# Editing a nanobody against arabinose-5-phosphate isomerase

The target, bacterial arabinose-5-phosphate isomerase: MNNTDLIYLIKHFMHNELKAVEEVIDSPLSEFANLIKVLQSCQGKVVFIGVGKSGIIARKLAATFASTGTPSFFVHGTEAVHGDLGMVAKDDVVILISNSGETAEILATLPSLKKMGNYLISFTRSHHSSLAISCDLSVEIPVKSEADNLGLAPSCSSTVVLVVGDAVALALSELKKFTRADFGLYHPGGALGIKANS

The starting nanobody, numbered sequentially along its chain: QWQLVESGGGLVQAGGSLRLSCTASGFTFSKHKQAWYRQTAGNEREWVAFISPKGITNYAKSVKGRFTISRDNAKNTVYLQMNSLKPEDTAVYYCATAKLGDTGGGSYHWGQGTPVTVSS

Backbone model:
């Protein structure tokens, strides 16, 4: 293969992920106004729960929420059932991320979360998944296929959730008029925080 | 025993309106998400709308702007106001309440359904 063929191959897979994002943008996104309203009214922190690749995305989203003015943290789904739900306070809103909505480690958190009484939000591909049915607000983030030739590697599903979650964080930040000075307060040691504080 | 009893179905001409009701008993209604589904012969149940315990609503694309879901927690009742009805809305309409399964994860407890026929 020459260099042009190698570059085409990379662009091809990038375009597959871009198409998945575009399809979600073009969907009605009917529940997103309610999602923003619930998160705006949250008197506690936004808690992201996930495992595996969805756990990696959940951890990144928690960091982005926190750094843009929405108090937030991550709990790994497996660790949640072994005591880490103790970090979740009464007024916290919980976002559970599972593409299928059938991930056993995530479903296992629900008996405790229901007893604790927190507002529960699901990010899944389907309103009809077991996770979505159990949550107070079901956010549907449909992905038709993954980017690879076999359709198995979590790529489009992970990328779409990341883009959606980032957009929600930025929308919340915009609505509370989050300033450059506020950013500097929460990023004291980073290059962006040094720039914001100057 | 969780019970859901639908009412208000019937025959209506296209362009008409119906209001479905679903009265619940045997559980704390105010703490549970409520939904409406519909089913035509030979097909799987199709989601229509849901409403959260705090009144947050979502609708299927096919009914948005025409149907309104609401709840009255004091009466343990969920409603579906169906306006601008089309023949394609002909189905058996089911009330559903989300419940937590033994292993975690949700499933629906279903009513028996109320038939709606929209004639052209």
């Amino acid at each position: 293969m020459n260099n042009t063929d190698l570059i085409y191959l990379i662009k091809h897979f990038m375009h597959n992920e871009l198409k998945a994002v575009e399809e979600v943008i073009d969907s009605p996104l009917s529940e997103f106004a309610n999602l923003i309203k619930v998160l705006q009214s949250c008197q506690g922190k936004v808690v992201f729960i996930g495992v595996g690749k969805s756990g990696i995305i959940a951890r990144k989203l928690a960091a982005t929420f926190a750094s843009t003015g929405t108090p937030s943290f991550f709990v790994h789904g497996t660790e949640a059932v072994h005591g880490d739900l103790g970090m979740v306070a009464k007024d916290d809103v919980v976002i559970l991320i599972s593409n299928s909505g059938e991930t056993a480690e995530i479903l296992a958190t629900l008996p405790s979360l229901k007893k604790m009484g927190n507002y529960l939000i699901s990010f899944t591909r389907s309103h009809h998944s077991s996770l979505a049915i159990s949550c107070d607000l079901s956010v549907e983030i449909p992905v038709k296929s993954e980017a690879d030739n076999l359709g198995l590697a979590p790529s489009c599903s992970s990328t779409v959730v990341l883009v959606v979650g980032d957009a929600v964080a930025l929308a919340l930040s915009e609505l509370k008029k989050f300033t450059r000075a506020d950013f500097g307060l929460y990023h004291p040691g980073g290059a962006l925080g040094i720039k914001a504080n100057s | 025993q969780w019970q859901l009893v639908e009412s208000g179905g019937g025959l209506v001409q296209a362009g008409g309106s119906l209001r479905l009701s679903c009265t619940a008993s045997g559980f704390t209604f105010s703490k549970h998400k409520q939904a409406w589904y519909r089913q035509t012969a030979g097909n799987e149940r199709e989601w229509v709308a849901f409403i959260s315990p705090k009144g947050i609503t979502n609708y299927a694309k096919s009914v948005k702007g025409r149907f309104t879901i609401s709840r009255d927690n004091a009466k343990n009742t969920v409603y579906l106001q169906m306006n601008s009805l089309k023949p394609e809305d002909t189905a058996v309409y089911y009330c559903a309440t989300a419940k937590l399964g033994d292993t975690g994860g949700g499933s629906y407890h279903w009513g028996q359904g109320t038939p709606v026929t929209v004639s052209s």

Every structure and outcome here is a computed prediction, with no binding measured.

## Round 1

Gly105, in the binder's CDR3 loop, grazes target Leu107, Leu110, Ser130 and Ser134. What happens with arginine in place of Gly105?

Result: The variant scores below the start, which remains the parent sequence until something scores higher. The docking is too uncertain to show why.

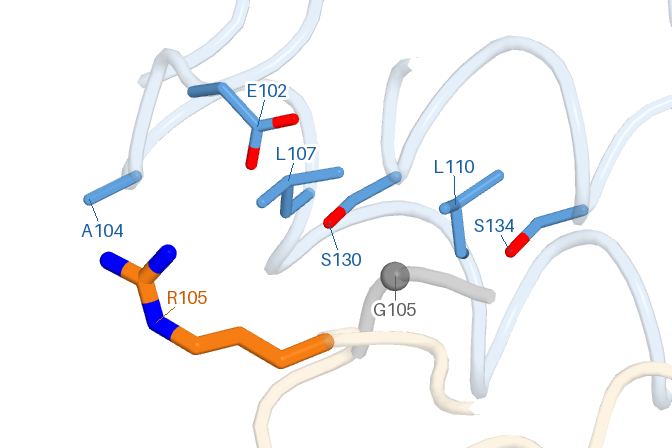
Arginine (orange) in place of Gly105 (gray), near target Glu102 and Leu107 (blue). These views use one predicted model apiece and draw its polar contacts as dashes; the text goes by what most predictions agree on, which may be fewer bonds.

## Round 2

Binder Phe50 rests against target His127, while the Gly106 backbone hydrogen-bonds to target Ser130 and Ser134. What about tyrosine in place of both Phe50 and Gly106?

Result: The pair scores far below the parent sequence and cannot be placed reliably. A ring at 106 may crowd the target helix, though either edit could be responsible.

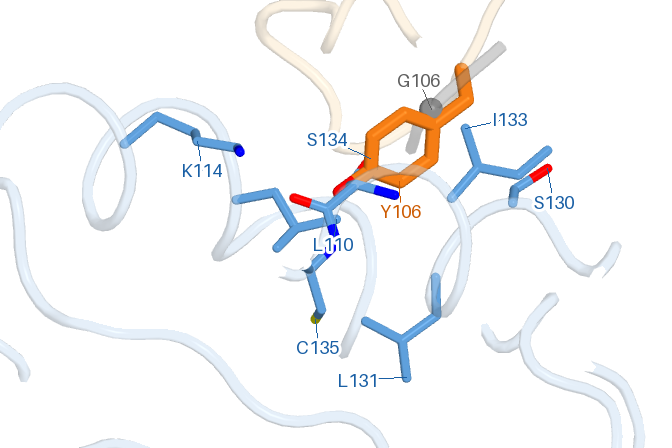
Tyrosine in place of Gly106, overlaid on the parent pose near target Ser130 and Ser134.

## Round 3

In CDR3, Tyr108 lies against target Ile133. How does asparagine in place of Tyr108 fare?

Result: It scores far below the parent sequence, with no dependable docking. A small polar amide probably cannot cover the hydrophobic isoleucine as a ring does.

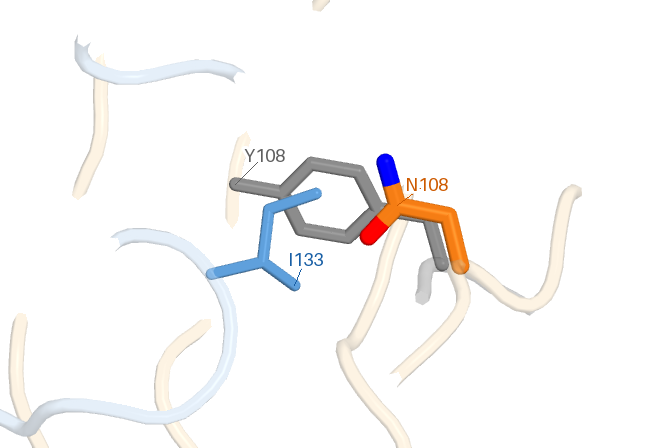
Asparagine in place of Tyr108, overlaid on the parent pose beside target Ile133.

## Round 4

Leu100, also in CDR3, leans on target Lys114. What does aspartate in place of Leu100 do?

Result: The design scores far below the parent sequence, and its placement is uncertain. Despite the nearby positive charge, this spot seems to prefer a nonpolar side chain.

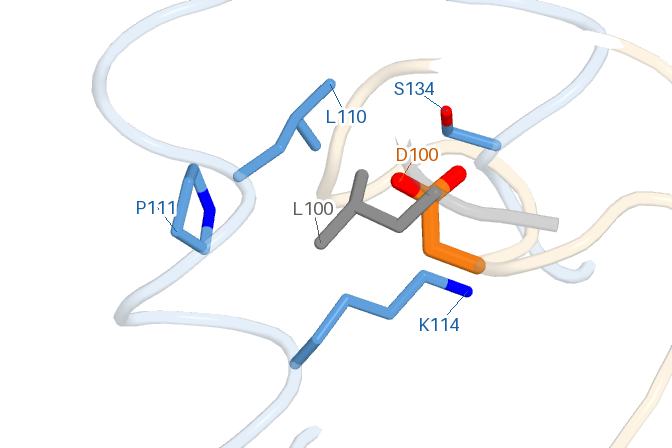
Aspartate in place of Leu100, overlaid on the parent pose near target Leu110, Pro111 and Lys114.

## Round 5

Binder Lys54 touches target Tyr119, Gly106 bonds to target Ser130 and Ser134, and Ser107 brushes target Ile133. What follows from histidine in place of Lys54, threonine in place of Gly106 and valine in place of Ser107?

Result: Together they score far below the parent sequence, leaving no trustworthy contacts. Two branched side chains might distort CDR3, but no edit is isolated.

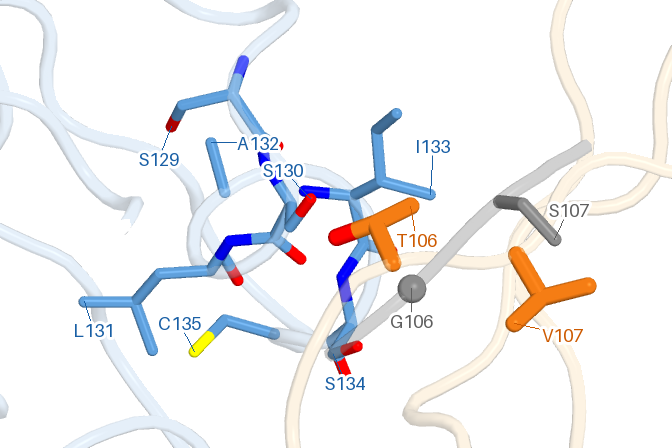
Threonine and valine in place of Gly106 and Ser107, overlaid on the parent pose near target Ser130 and Ile133.

## Round 6

From CDR1, Lys33 hydrogen-bonds to the backbone of target Ala132 and Cys135. How does valine in place of Lys33 compare?

Result: Valine scores far below the parent sequence, and the binder finds no settled position. Its side chain cannot donate hydrogen bonds to backbone carbonyls, which likely costs an anchor.

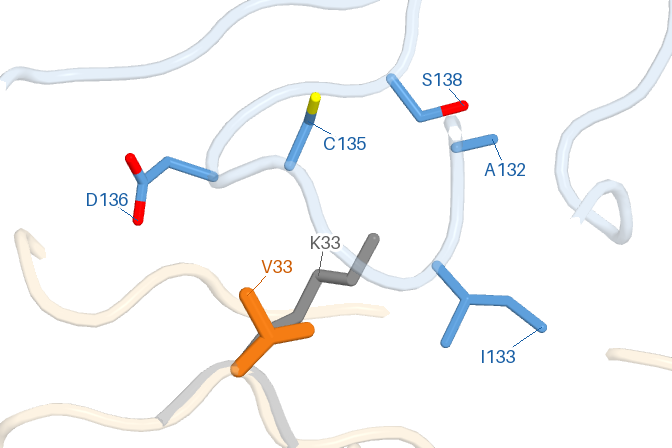
Valine in place of Lys33, overlaid on the parent pose near target Ala132 and Cys135.

## Round 7

Pro53 in CDR2 only skims target Asp136. What comes of alanine in place of Pro53?

Result: This variant scores above the parent sequence and replaces it. Ala53 makes no lasting contact, but binder Asn58 gains a hydrogen bond to the backbone of target Ser138, while binder Leu100 leaves target Lys114. Removing proline's rigid ring may let CDR2 settle more favorably.

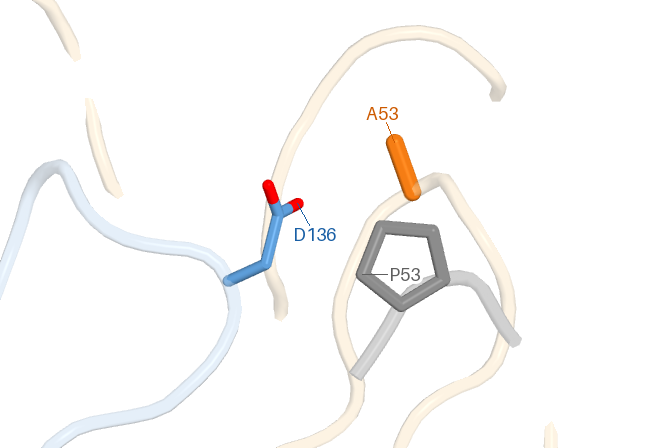
Alanine in place of Pro53, beside target Asp136.

## Round 8

Binder Asn58 now bonds to target Ser138, Leu100 meets target Pro111, and Ser107 grazes target Ile133. What if we put proline in place of Asn58 and aspartate in place of both Leu100 and Ser107?

Result: The trio scores far below the parent sequence, without a credible docking. Aspartate at 100 already hurt alone and may suffice to explain this, although proline also removes a hydrogen-bonding amide.

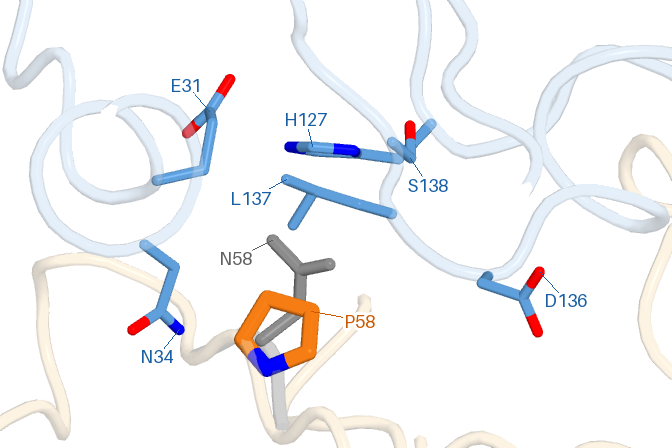
Proline in place of Asn58, overlaid on the parent pose near target Ser138.

## Round 9

Binder Lys54 and Ile56 both touch target Tyr119, and the lysine forms a salt bridge with target Asp136. Binder Gly105 sits lightly by target Leu107. What about histidine in place of Lys54, threonine in place of Ile56 and arginine in place of Gly105?

Result: The combination scores above the parent sequence, and all three edits carry forward. His54 touches target Tyr119 and hydrogen-bonds to Asp136. Thr56 hydrogen-bonds to target Tyr119 and contacts Leu137. Arg105 lies along target Leu107 and forms a salt bridge with Glu102.

Elsewhere, binder Trp47 gains contact with target His128, and binder Leu100 with target Leu110. The binder's Gly106 backbone rearranges its bond to target Ser130 and loses the one to Ser134. Arginine alone lowered the score in round 1, so either its effect depends on context or the other edits outweigh it.

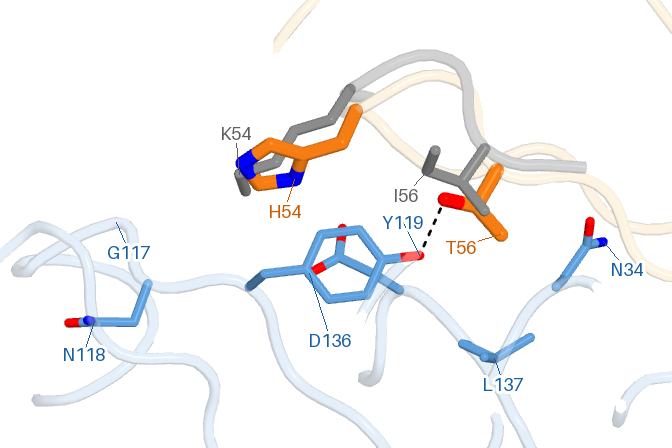
Threonine in place of Ile56 and histidine in place of Lys54, near target Tyr119, Asp136 and Leu137.

## Round 10

Binder Thr56 engages target Tyr119 and Leu137, while Leu100 nestles against target Leu110 and Pro111. How do aspartate in place of Thr56 and serine in place of Leu100 fare?

Result: They score far below the parent sequence, with the docking unresolved. Target Asp136 may repel the new aspartate, and serine offers little nonpolar surface; either could matter.

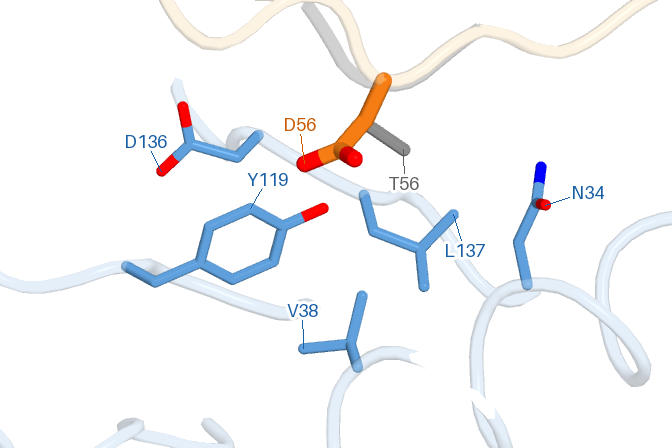
Aspartate in place of Thr56, overlaid on the parent pose near target Tyr119 and Asp136.

## Round 11

Ser52 in CDR2 sits against target Asp136. What is the effect of alanine in place of Ser52?

Result: Alanine scores far below the parent sequence. It still touches target Asp136, but hydrogen bonds vanish between binder His54 and that aspartate, and between binder Gly106 and target Ser130. The serine hydroxyl may help hold the binder in register.

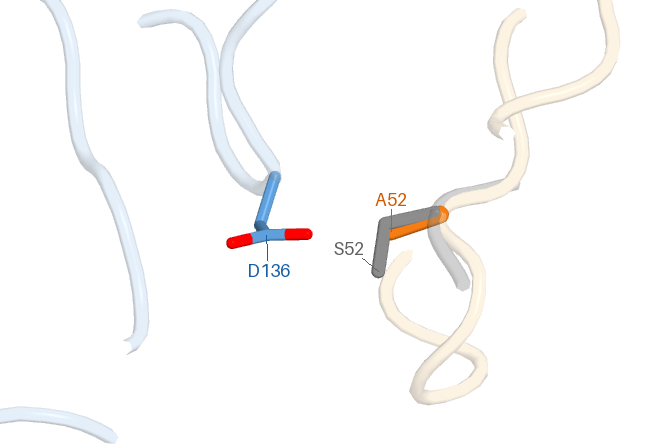
Alanine in place of Ser52, beside target Asp136.

## Round 12

Binder Lys33 bonds to the target backbone at Ala132 and Cys135, and Arg105 engages target Glu102 and Leu107. What happens with tryptophan in place of Lys33 and tyrosine in place of Arg105?

Result: This design scores far below the parent sequence and has no reliable placement. Both edits trade a flexible positive side chain for a ring, probably sacrificing polar contacts.

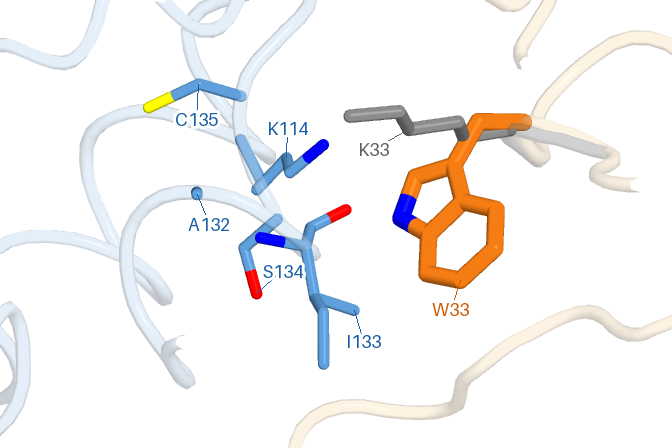
Tryptophan in place of Lys33, overlaid on the parent pose near target Ala132 and Cys135.

## Round 13

Binder His54 contacts target Tyr119 and Asp136, and the Gly106 backbone bonds to target Ser130. Where do lysine in place of His54 and alanine in place of Gly106 lead?

Result: Scoring above the parent sequence, this variant becomes the new parent. Lys54 keeps both contacts, restores the salt bridge with target Asp136 and hydrogen-bonds to the backbone of target Gly117. Ala106 retains the backbone bond and adds packing against target Ser130 and Ile133. Charge pairing and a snug methyl group may both help, but their shares cannot be separated.

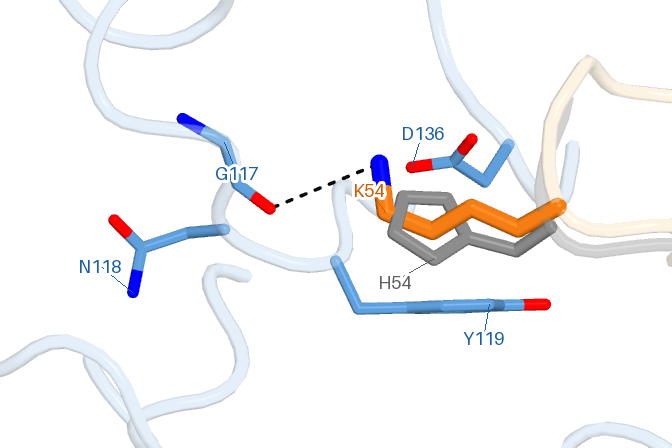
Lysine in place of His54, near target Gly117, Tyr119 and Asp136.

## Round 14

Binder Thr56 hydrogen-bonds to target Tyr119 and touches Leu137. How does isoleucine in place of Thr56 compare?

Result: The reversion scores below the parent sequence. Isoleucine touches both residues without the hydrogen bond, and binder Lys54 loses its bond to target Gly117. This suggests that threonine's hydroxyl contributes in its own right.

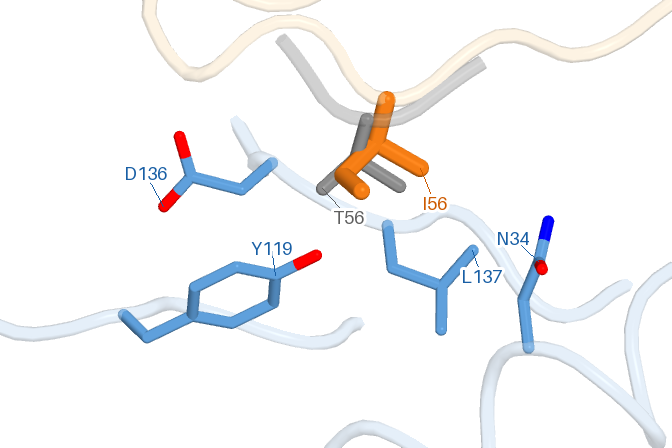
Isoleucine in place of Thr56, near target Tyr119 and Leu137.

## Round 15

Binder Lys33 now touches target Ile133 besides making its backbone bonds, and Gly104 skims target Leu107, Leu110, Pro111 and Ser130. What about isoleucine in place of Lys33 and phenylalanine in place of Gly104?

Result: The pair scores far below the parent sequence, and its contacts are uncertain. Losing the lysine is a likely cause, as in round 6, so phenylalanine's own effect stays unknown.

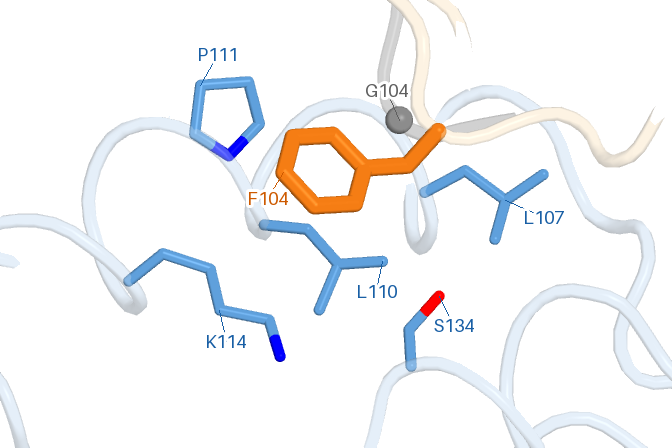
Phenylalanine in place of Gly104, near target Leu107, Leu110 and Pro111.

## Round 16

Binder Leu100 covers target Leu110 and Pro111, while Ala106 fits against target Ser130 and Ile133. What comes of asparagine in place of Leu100 and methionine in place of Ala106?

Result: The variant scores far below the parent sequence, with no convincing docking. Asparagine may be too polar for its patch, methionine too large for its space, or both.

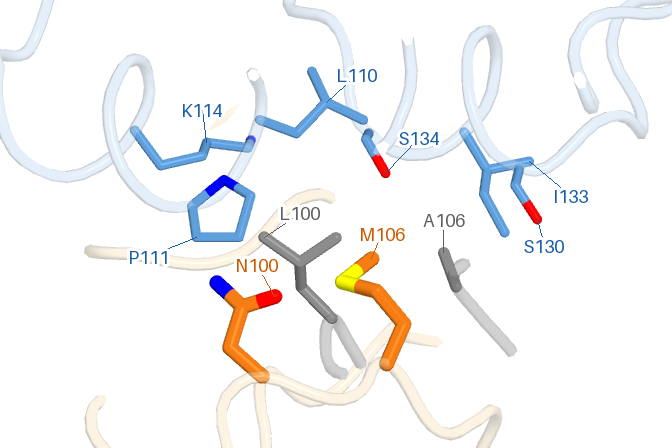
Methionine in place of Ala106 and asparagine in place of Leu100, overlaid on the parent pose near target Leu110 and Ile133.

## Round 17

Binder Ser52 still adjoins target Asp136. What does lysine in place of Ser52 do?

Result: Lysine scores far below the parent sequence, and the complex is poorly defined. The charges are complementary, but a long side chain probably does not fit here.

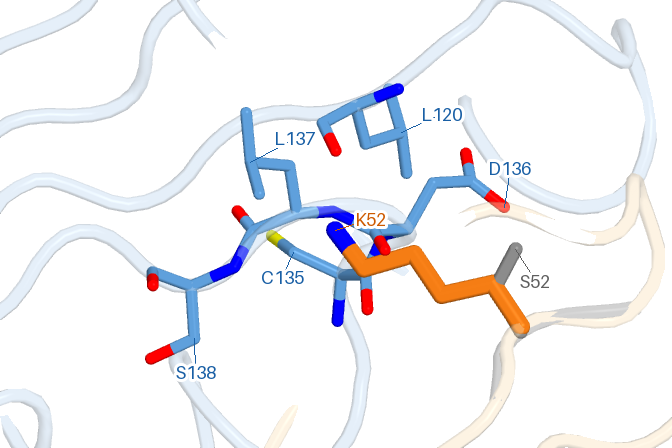
Lysine in place of Ser52, overlaid on the parent pose near target Asp136.

## What this target wants

The best design comes from round 13: QWQLVESGGGLVQAGGSLRLSCTASGFTFSKHKQAWYRQTAGNEREWVAFISAKGTTNYAKSVKGRFTISRDNAKNTVYLQMNSLKPEDTAVYYCATAKLGDTGRASYHWGQGTPVTVSS

It differs from the start at Ala53, Thr56, Arg105 and Ala106 and scores far above it, with an interface predicted at moderate confidence.

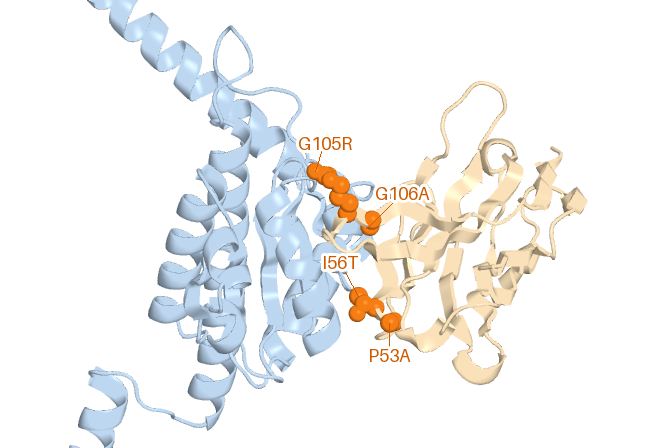
The final complex, with the target pale blue, the binder pale orange and side chains changed from the start as orange spheres.

The predictions favor a binder that surrounds the target stretch from His127 to Ser138. In CDR1, that means lysine at 33 to reach the target backbone. In CDR2, they favor serine at 52 beside target Asp136, alanine over proline at 53, and threonine at 56 to hydrogen-bond with target Tyr119. In CDR3, they favor nonpolar leucine at 100 against target Leu110 and Pro111, and tyrosine's ring at 108 over target Ile133.

Binder Lys54 and Arg105 pair with target acids, and Ala106 fits closely against a helix, though these appear in improvements only alongside other edits. Binder Tyr37, Trp47 and Phe50 meet the target histidines, and binder Asn58 bonds to target Ser138, but none is tested alone.

The predictions argue against hydrophobic replacements at binder position 33, polar or acidic ones at 100, alanine or lysine at 52, and losing the ring at 108. Less certainly, they also disfavor side chains larger than alanine at 106.